A tyrosine on a strand of the YgiT-type zinc finger protein from Paenibacillus marks the site examined here, with a helix and a hydrophobic loop nearby. The binder is a nanobody. All structures and outcomes below come from structure prediction, and none from a binding experiment.

Target sequence: MSVKACVMCGSTNLKKVDIDYPLESDSVKSLKIPATKCCHCGEEYINGREVKVIEQIVKTLNEQAVGA

Starting nanobody: QVQLQESGGGLVQAGGSLRLSCAASGRTSSIYLMGWFRQAPGKEREFVATIGWNGGGTYYTDSVKGRFTISRDNAKNTVYLQMNSLKPDDTAVYYCAAASFRVEWYGDEDAYSYWGQGTQVTVSS

This is the structural model for those sequences.
Amino acid sequence: MSVKACVMCGSTNLKKVDIDYPLESDSVKSLKIPATKCCHCGEEYINGREVKVIEQIVKTLNEQAVGA
Amino acid sequence: QVQLQESGGGLVQAGGSLRLSCAASGRTSSIYLMGWFRQAPGKEREFVATIGWNGGGTYYTDSVKGRFTISRDNAKNTVYLQMNSLKPDDTAVYYCAAASFRVEWYGDEDAYSYWGQGTQVTVSS
Repeated sequence: MSVKACVMCGSTNLKKVDIDYPLESDSVKSLKIPATKCCHCGEEYINGREVKVIEQIVKTLNEQAVGA
Repeated sequence: QVQLQESGGGLVQAGGSLRLSCAASGRTSSIYLMGWFRQAPGKEREFVATIGWNGGGTYYTDSVKGRFTISRDNAKNTVYLQMNSLKPDDTAVYYCAAASFRVEWYGDEDAYSYWGQGTQVTVSS
């Protein structure tokens, strides 16, 4: 099922972009993540696959900090 | 860092109503969406409803539109699911879930990082 409308404003004017997602890590400051941008309101959205990628990277960085 | 606790499940006759509650605690300022999924025996967990935590709207799966209403009480960090006109097909474990990301699809359970333990809803015919 594709995203058909902006979850904030309802516009169907959407495009694919890459965003820099900031991290709370001293070693990795941000990730380049594919996202969907609403051209009407400017909000940027990621999907669950990208959420899982971010969570795994953050988990790995936290394990390195604690384990060291 | 966010804990969710569901309540309000139970046994109800078809046509009846129940109200589920989900209380959030911990770092609740990080929540973007909060909502409900459900899992019937032998089926995959499915999206039911979600609401924006600090703005945004409400969203429902098609099979519950007009029967279920999601709402929030921000002073209590609690989300409610009012379930009316219940059908046996609504029988499931209902899970509260919260997402901390701006997500493309409200029904994508992989986007929800925090989950409650679930509450059983049983609708008898």

Numbering runs sequentially along each chain and follows no antibody scheme. That tyrosine is target Tyr45, and the nanobody approaches it with its third binding loop, CDR3. Each round mutates the template, the best design so far. Mutated residues always belong to the nanobody, and the partners they touch to the target.

Round 1 combines Tyr106Leu + Ala111Tyr + Ser113Gly in CDR3. Tyr106 rests against target Val7, Ala111 grazes Gly48 and Val51, and Ser113 hydrogen-bonds to Glu55. As modeled, the combination appears to impair binding. No reliable pose emerges, though glycine necessarily gives up the serine's hydroxyl.

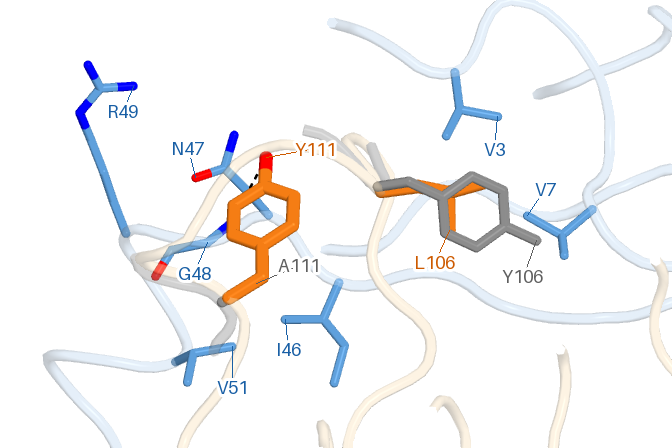
Ala111Tyr and Tyr106Leu near target Val7, Gly48 and Val51, with old side chains gray, new ones orange and target residues blue. In every panel, a dashed line is a polar contact in that particular model; a bond that most other predictions lack is treated as absent in the text.

Round 2 tries Tyr32Leu + Asp108Thr. Tyr32, in CDR1, brushes target Val7 and Tyr45, while Asp108 hydrogen-bonds to the Gly48 backbone. The prediction is a probable impairment. The pose is too uncertain to implicate either mutation.

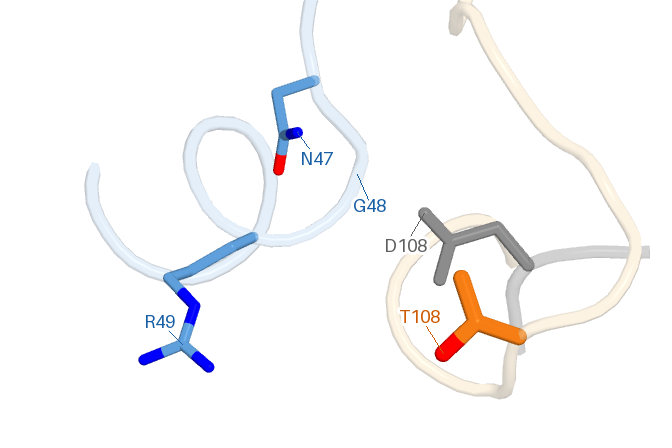
Asp108Thr beside target Asn47, Gly48 and Arg49.

Round 3 makes Arg27Ser + Arg102Lys + Asp108Glu + Ala111Asp. Arg102 forms a salt bridge with target Glu43, lies against Tyr45 and pairs backbones with Ile46. Asp108 bonds to Gly48, while Arg27 skims Glu24 and Ala111 the helix. This binder is predicted to stick worse than the template. Its placement is unresolved, and so is the cause.

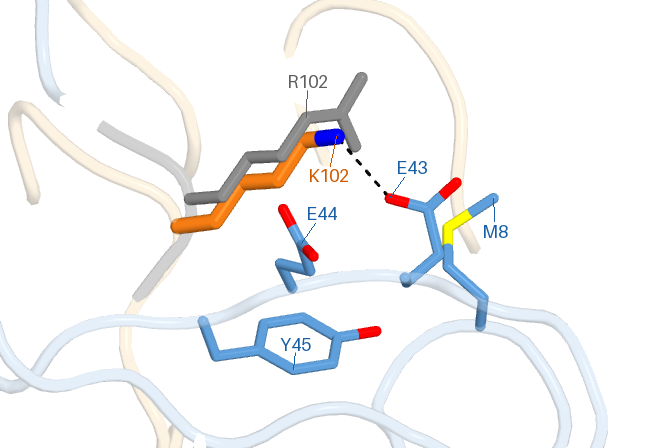
Arg102Lys with target Glu43, Glu44 and Tyr45.

Round 4 brings Tyr59Ile + Glu104Leu + Asp108Thr. Tyr59, in CDR2, packs against target Val7 and hydrogen-bonds to its backbone, and Asp108 bonds to Gly48. Glu104 lies along Val3 and Tyr45 to Asn47, pairs backbones with Ile46, and engages Lys16 and Thr36. The variant shows a computed loss in affinity. There is no dependable pose, but replacing a carboxylate with leucine plausibly costs polar bonds.

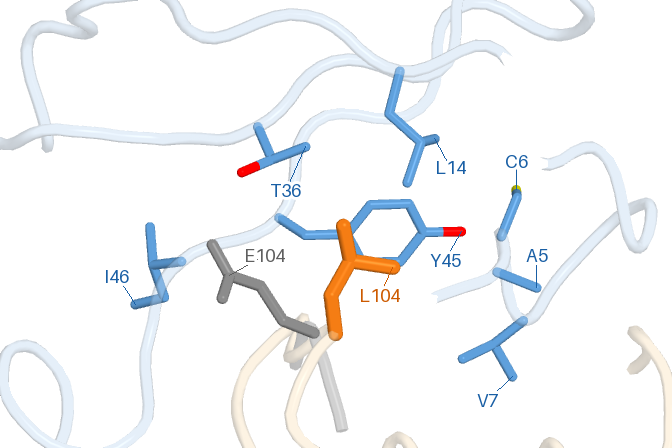
Glu104Leu among target Thr36, Tyr45 and Ile46.

Round 5 pairs Tyr59His + Phe101Tyr. Tyr59 holds target Val7, and Phe101 covers a hydrophobic patch of Tyr21, Ile46, Val51 and Ile54. In the model, binding appears about unchanged, so the template stays. Both positions remain aromatic, but an uncertain pose makes this weak evidence of tolerance.

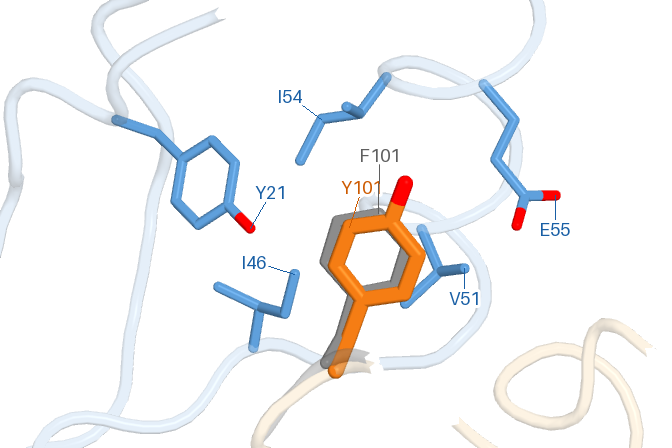
Phe101Tyr at target Tyr21, Ile46, Val51 and Ile54.

Round 6 tests Arg27Ile + Tyr32Arg + Val103Tyr. The old contacts are all light: Arg27 with target Glu24, Tyr32 with Val7 and Tyr45, and Val103 with Val7, Tyr45 and Ile46. Probable impairment is the computed verdict. Tyrosine may crowd position 103, although no trustworthy pose confirms this.

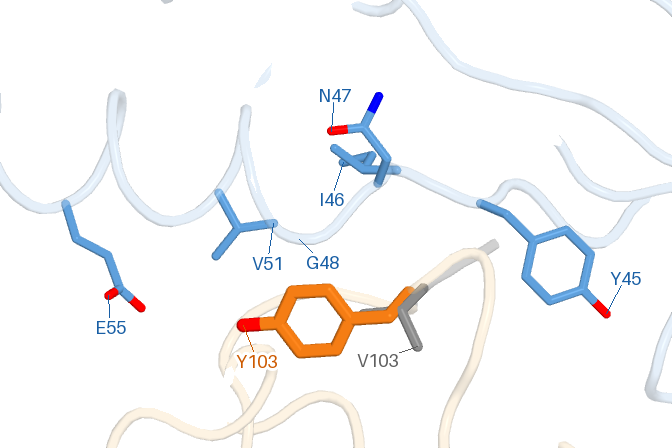
Val103Tyr near target Tyr45, Ile46 and Val51.

In round 7, Arg102Ile + Glu104Tyr replaces the residues that pair with the target's Ile46 backbone and form salt bridges to Glu43 and Lys16. The binder is expected to hold less well than the template. It finds no settled pose, perhaps because neither new side chain can form a salt bridge.

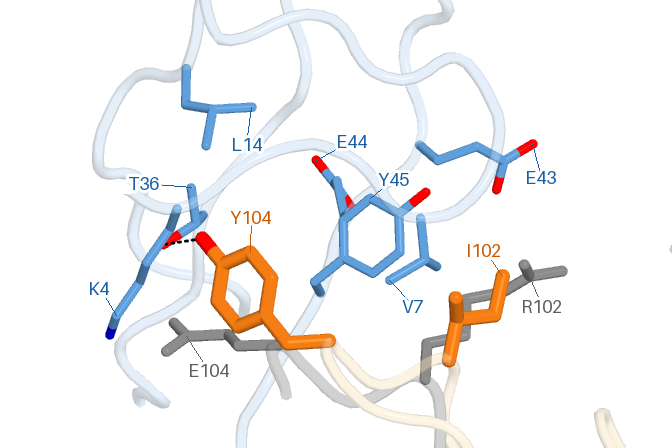
Glu104Tyr and Arg102Ile with target Thr36, Glu43 and Tyr45.

Round 8 introduces Gly56Ile + Tyr59Asn + Asp108His. Gly56 skims target Met8, Tyr59 holds Val7, and Asp108 bonds to Gly48. The modeled result is a loss in affinity. With the pose in doubt, contacts offer no explanation.

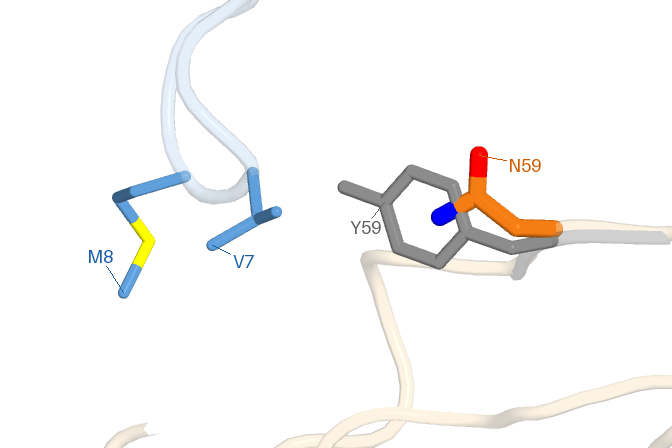
Tyr59Asn near target Val7 and Met8, with the variant laid onto the template's pose.

Round 9 makes the conservative pair Val103Ile + Glu104Asp, where valine grazes target Val7, Tyr45 and Ile46 and glutamate reaches Thr36 and Lys16. Modeled binding appears essentially unaffected, and the template stands. Ile103 makes the same light contacts. The shorter Asp104 loses Thr36 and Lys16 but keeps the Ile46 backbone bond, suggesting that the long reach is dispensable.

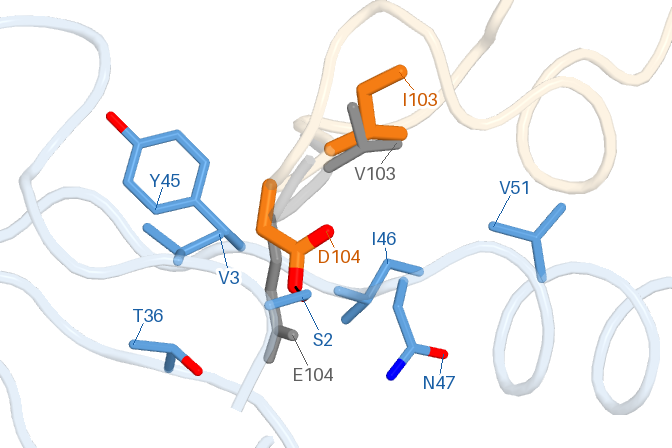
Glu104Asp and Val103Ile beside target Thr36, Tyr45 and Ile46.

Round 10 joins Arg102Lys + Trp105Asp. Arg102 bridges to target Glu43, whereas Trp105 hardly meets Val3. The prediction is a probable improvement, and this becomes the template. Lys102 preserves arginine's contacts, while Asp105 packs against Asn47 and bonds to the Gly48 backbone, which Asp108 releases. Turning an underused ring into a hydrogen-bond acceptor may help, but neither mutation is isolated.

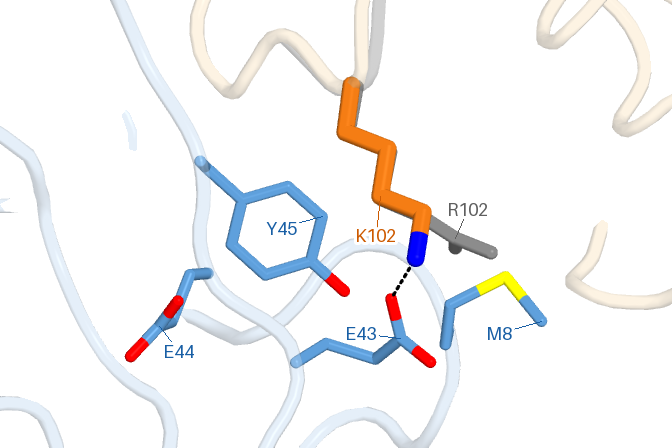
Arg102Lys next to target Glu43, Glu44 and Tyr45.

Round 11 applies Ala99Thr + Phe101Tyr + Asp110Lys. Ala99 has no steady partner, Phe101 covers the hydrophobic patch and target Glu55, and Asp110 lies against Gly48 and Lys52. This binder is predicted to stick better than the template and replaces it. The mutated positions keep the same partners, and nanobody Glu104 regains packing against target Thr36. These contacts do little to explain the gain.

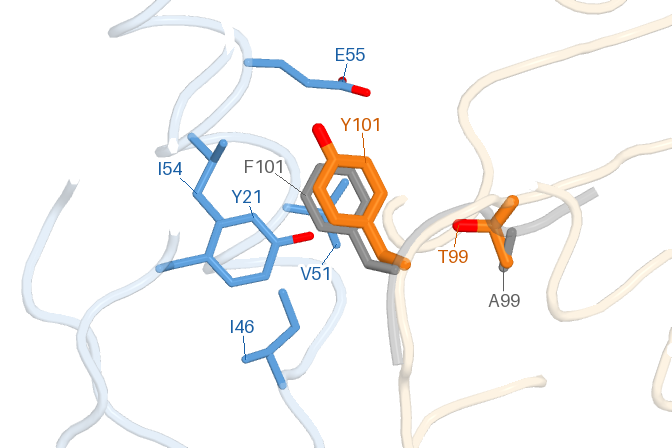
Phe101Tyr and Ala99Thr, with target Tyr21, Ile46, Val51 and Glu55.

Round 12 combines Gly52Leu + Gly55Gln + Glu104Asp + Ala111Gly. The CDR2 glycines make no lasting contact, and Ala111 grazes the helix. Glu104 now engages target Lys4, Lys16, Thr36 and Tyr45 to Asn47. The variant shows a computed gain in affinity and is carried forward. Leu52 packs against target Val7 and Met8, and Gln55 against Met8. Asp104 keeps the Lys4 salt bridge and Ile46 backbone bond, although nanobody Asp105 loses its contacts. Covering the hydrophobic loop is the likeliest benefit.

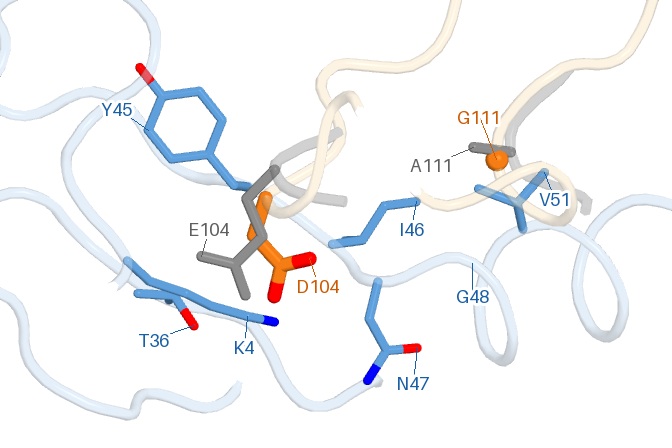
Glu104Asp and Ala111Gly with target Lys4, Tyr45, Ile46 and Gly48.

Round 13 tries Tyr101Ile + Lys102Arg. Tyr101 spans target Tyr21, Val51, Ile54 and Glu55, and Lys102 bridges to Glu43. In the model, the pair appears to impair binding severely. Arg102 keeps the bridge and adds a bond to the Glu44 backbone, but Ile101 reaches only Ile46 and Val51. The missing ring is therefore the stronger suspect.

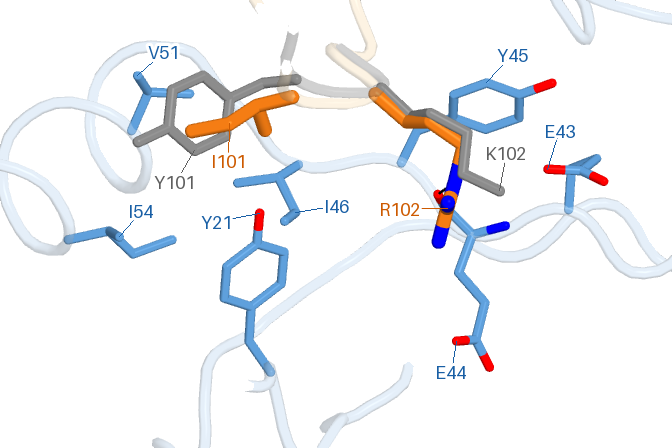
Lys102Arg and Tyr101Ile with target Tyr21, Glu43, Ile46 and Val51.

Round 14 tests Tyr32Arg + Lys102Tyr. Tyr32 brushes target Val7, Met8 and Tyr45, while Lys102 supplies the charge opposite Glu43. A large impairment is predicted. No credible pose results, and the forfeited salt bridge is one plausible cause.

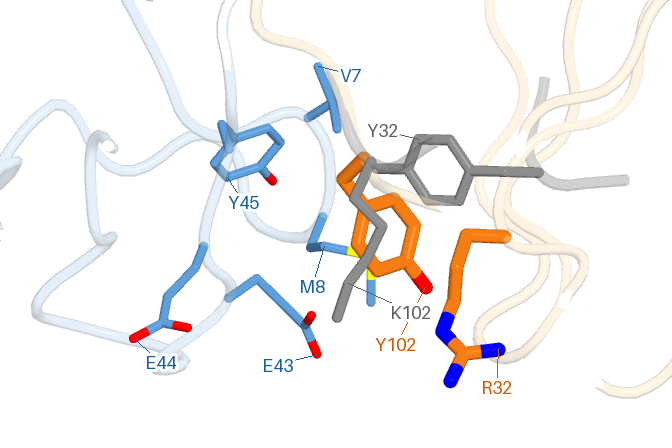
Lys102Tyr and Tyr32Arg near target Val7, Glu43 and Tyr45.

Round 15 makes Tyr101Arg + Tyr112Leu, where Tyr101 covers the hydrophobic patch and Tyr112 skims target Lys52. The binder is expected to stick far worse than the template. Its pose is unreliable, but a charged side chain probably suits that patch poorly.

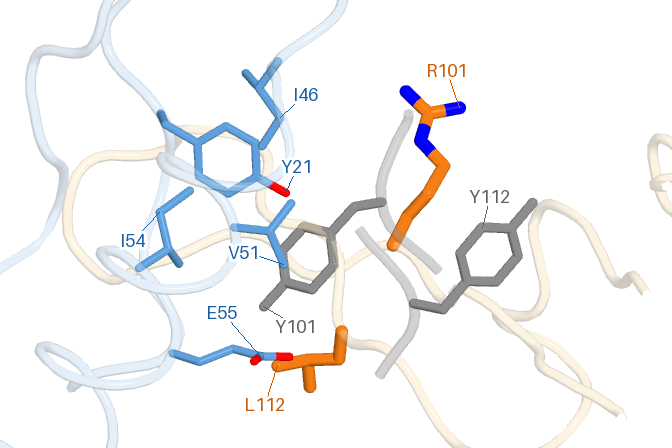
Tyr101Arg and Tyr112Leu, with target Tyr21, Ile46 and Val51 and the variant laid onto the template's pose.

Round 16 brings Tyr32Leu + Lys110Gln + Ser113Arg. Tyr32 lightly touches target Val7, Met8 and Tyr45, Lys110 rests on Gly48 and Lys52, and Ser113 bonds to Glu55. The computed loss in affinity is large. Arg113 gains a salt bridge to Glu55, but Gln110 loses Lys52 and Leu32 has no steady partner. Nanobody Tyr59 also leaves Val7, and Leu52 leaves Met8, so a loosened CDR2 may outweigh the new bridge.

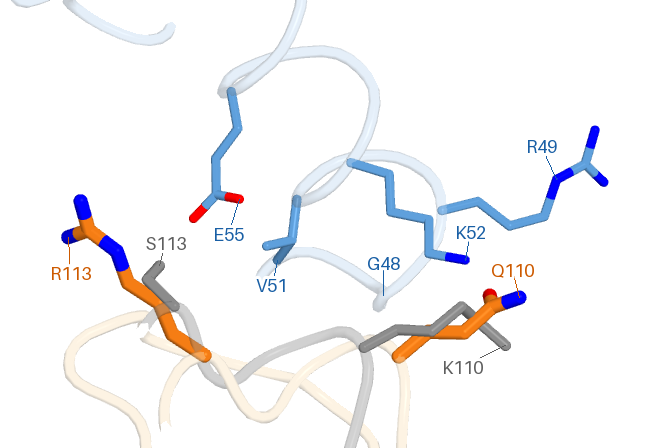
Lys110Gln and Ser113Arg along target Gly48, Lys52 and Glu55.

Round 17 applies Leu52Pro + Tyr59Phe + Lys102Arg + Ser113Lys. Leu52 and Tyr59 hold the target's Val7 loop, Lys102 pairs with Glu43, and Ser113 with Glu55. As modeled, the set appears to weaken binding. Arg102 keeps its partners and Lys113 bridges to Glu55, but Pro52 only grazes Val7, and Phe59 lacks the hydroxyl for the backbone bond. A looser hold on that loop again seems likely to matter.

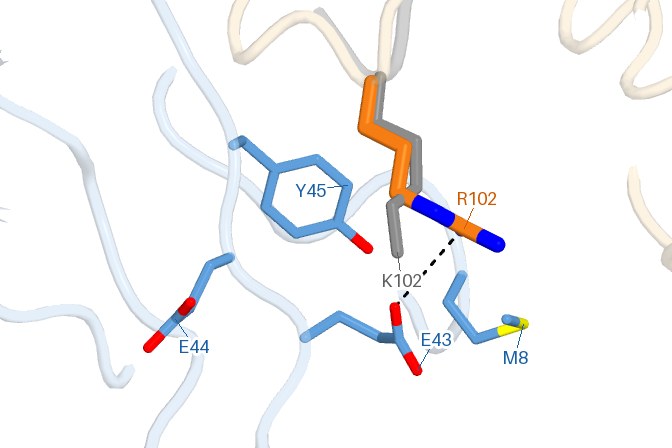
Lys102Arg by target Glu43, Glu44 and Tyr45.

Round 18 pairs Val103Ile + Asp108Thr. Val103 lightly touches target Val7, Tyr45, Ile46 and Val51, and Asp108 now only skims Gly48. The prediction is a probable improvement, and both mutations are kept. Ile103 also grazes Gly48, while Thr108 has no steady contact. Nanobody Asp105 recovers Asn47 and the Gly48 backbone, and Tyr106 packs against Val7, so the benefit may be indirect. Asp108Thr also appears in rounds 2 and 4, where the outgoing aspartate still holds Gly48 and other mutations accompany it.

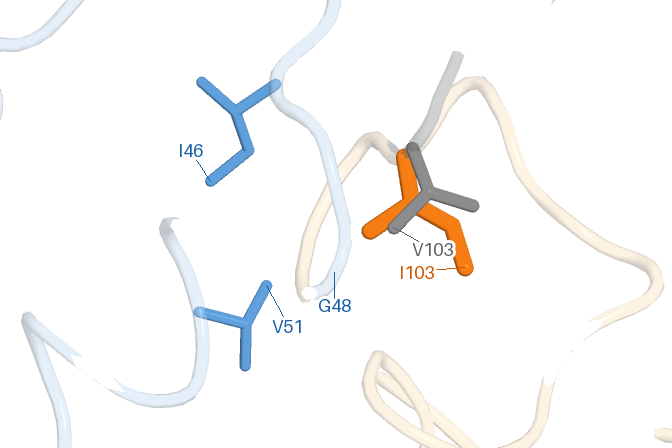
Val103Ile against target Ile46, Gly48 and Val51.

This design is the best overall, with a confidently modeled interface and far better predicted binding than the start. It carries Gly52Leu + Gly55Gln + Ala99Thr + Phe101Tyr + Arg102Lys + Val103Ile + Glu104Asp + Trp105Asp + Asp108Thr + Asp110Lys + Ala111Gly.

Final nanobody: QVQLQESGGGLVQAGGSLRLSCAASGRTSSIYLMGWFRQAPGKEREFVATILWNQGGTYYTDSVKGRFTISRDNAKNTVYLQMNSLKPDDTAVYYCAATSYKIDDYGTEKGYSYWGQGTQVTVSS

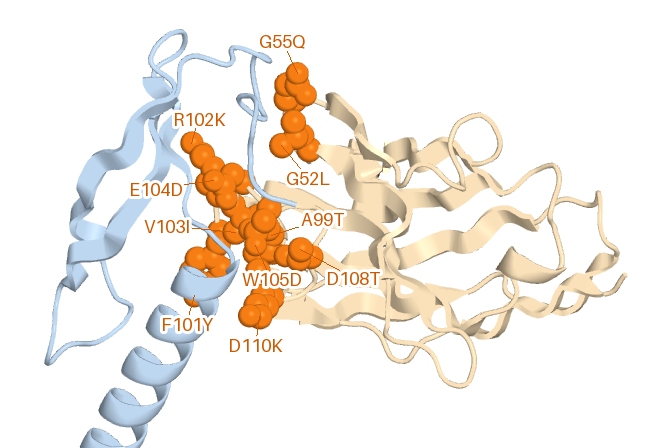
The whole final complex, target pale blue and nanobody pale orange, with side chains that differ from the start as orange spheres.

The predictions favor a CDR3 that pairs backbones with target Ile46 through positions 102 and 104. They favor an aromatic ring at 101 over Tyr21, Val51 and Ile54, a positive charge at 102 opposite Glu43, an acidic residue at 104, and aspartate at 105 by the Gly48 backbone. In CDR2, leucine at 52, glutamine at 55 and tyrosine at 59 cover target Val7 and Met8, while Lys110 and Ser113 in CDR3 meet the helix.

Because every round changes several residues, the cautions are inferences. The predictions argue against removing the ring at 101, the charges at 102 and 104, or Tyr32 despite its light contacts. They also argue against giving up the hold on Val7 and Met8, a loss that a new salt bridge to Glu55 does not appear to repay.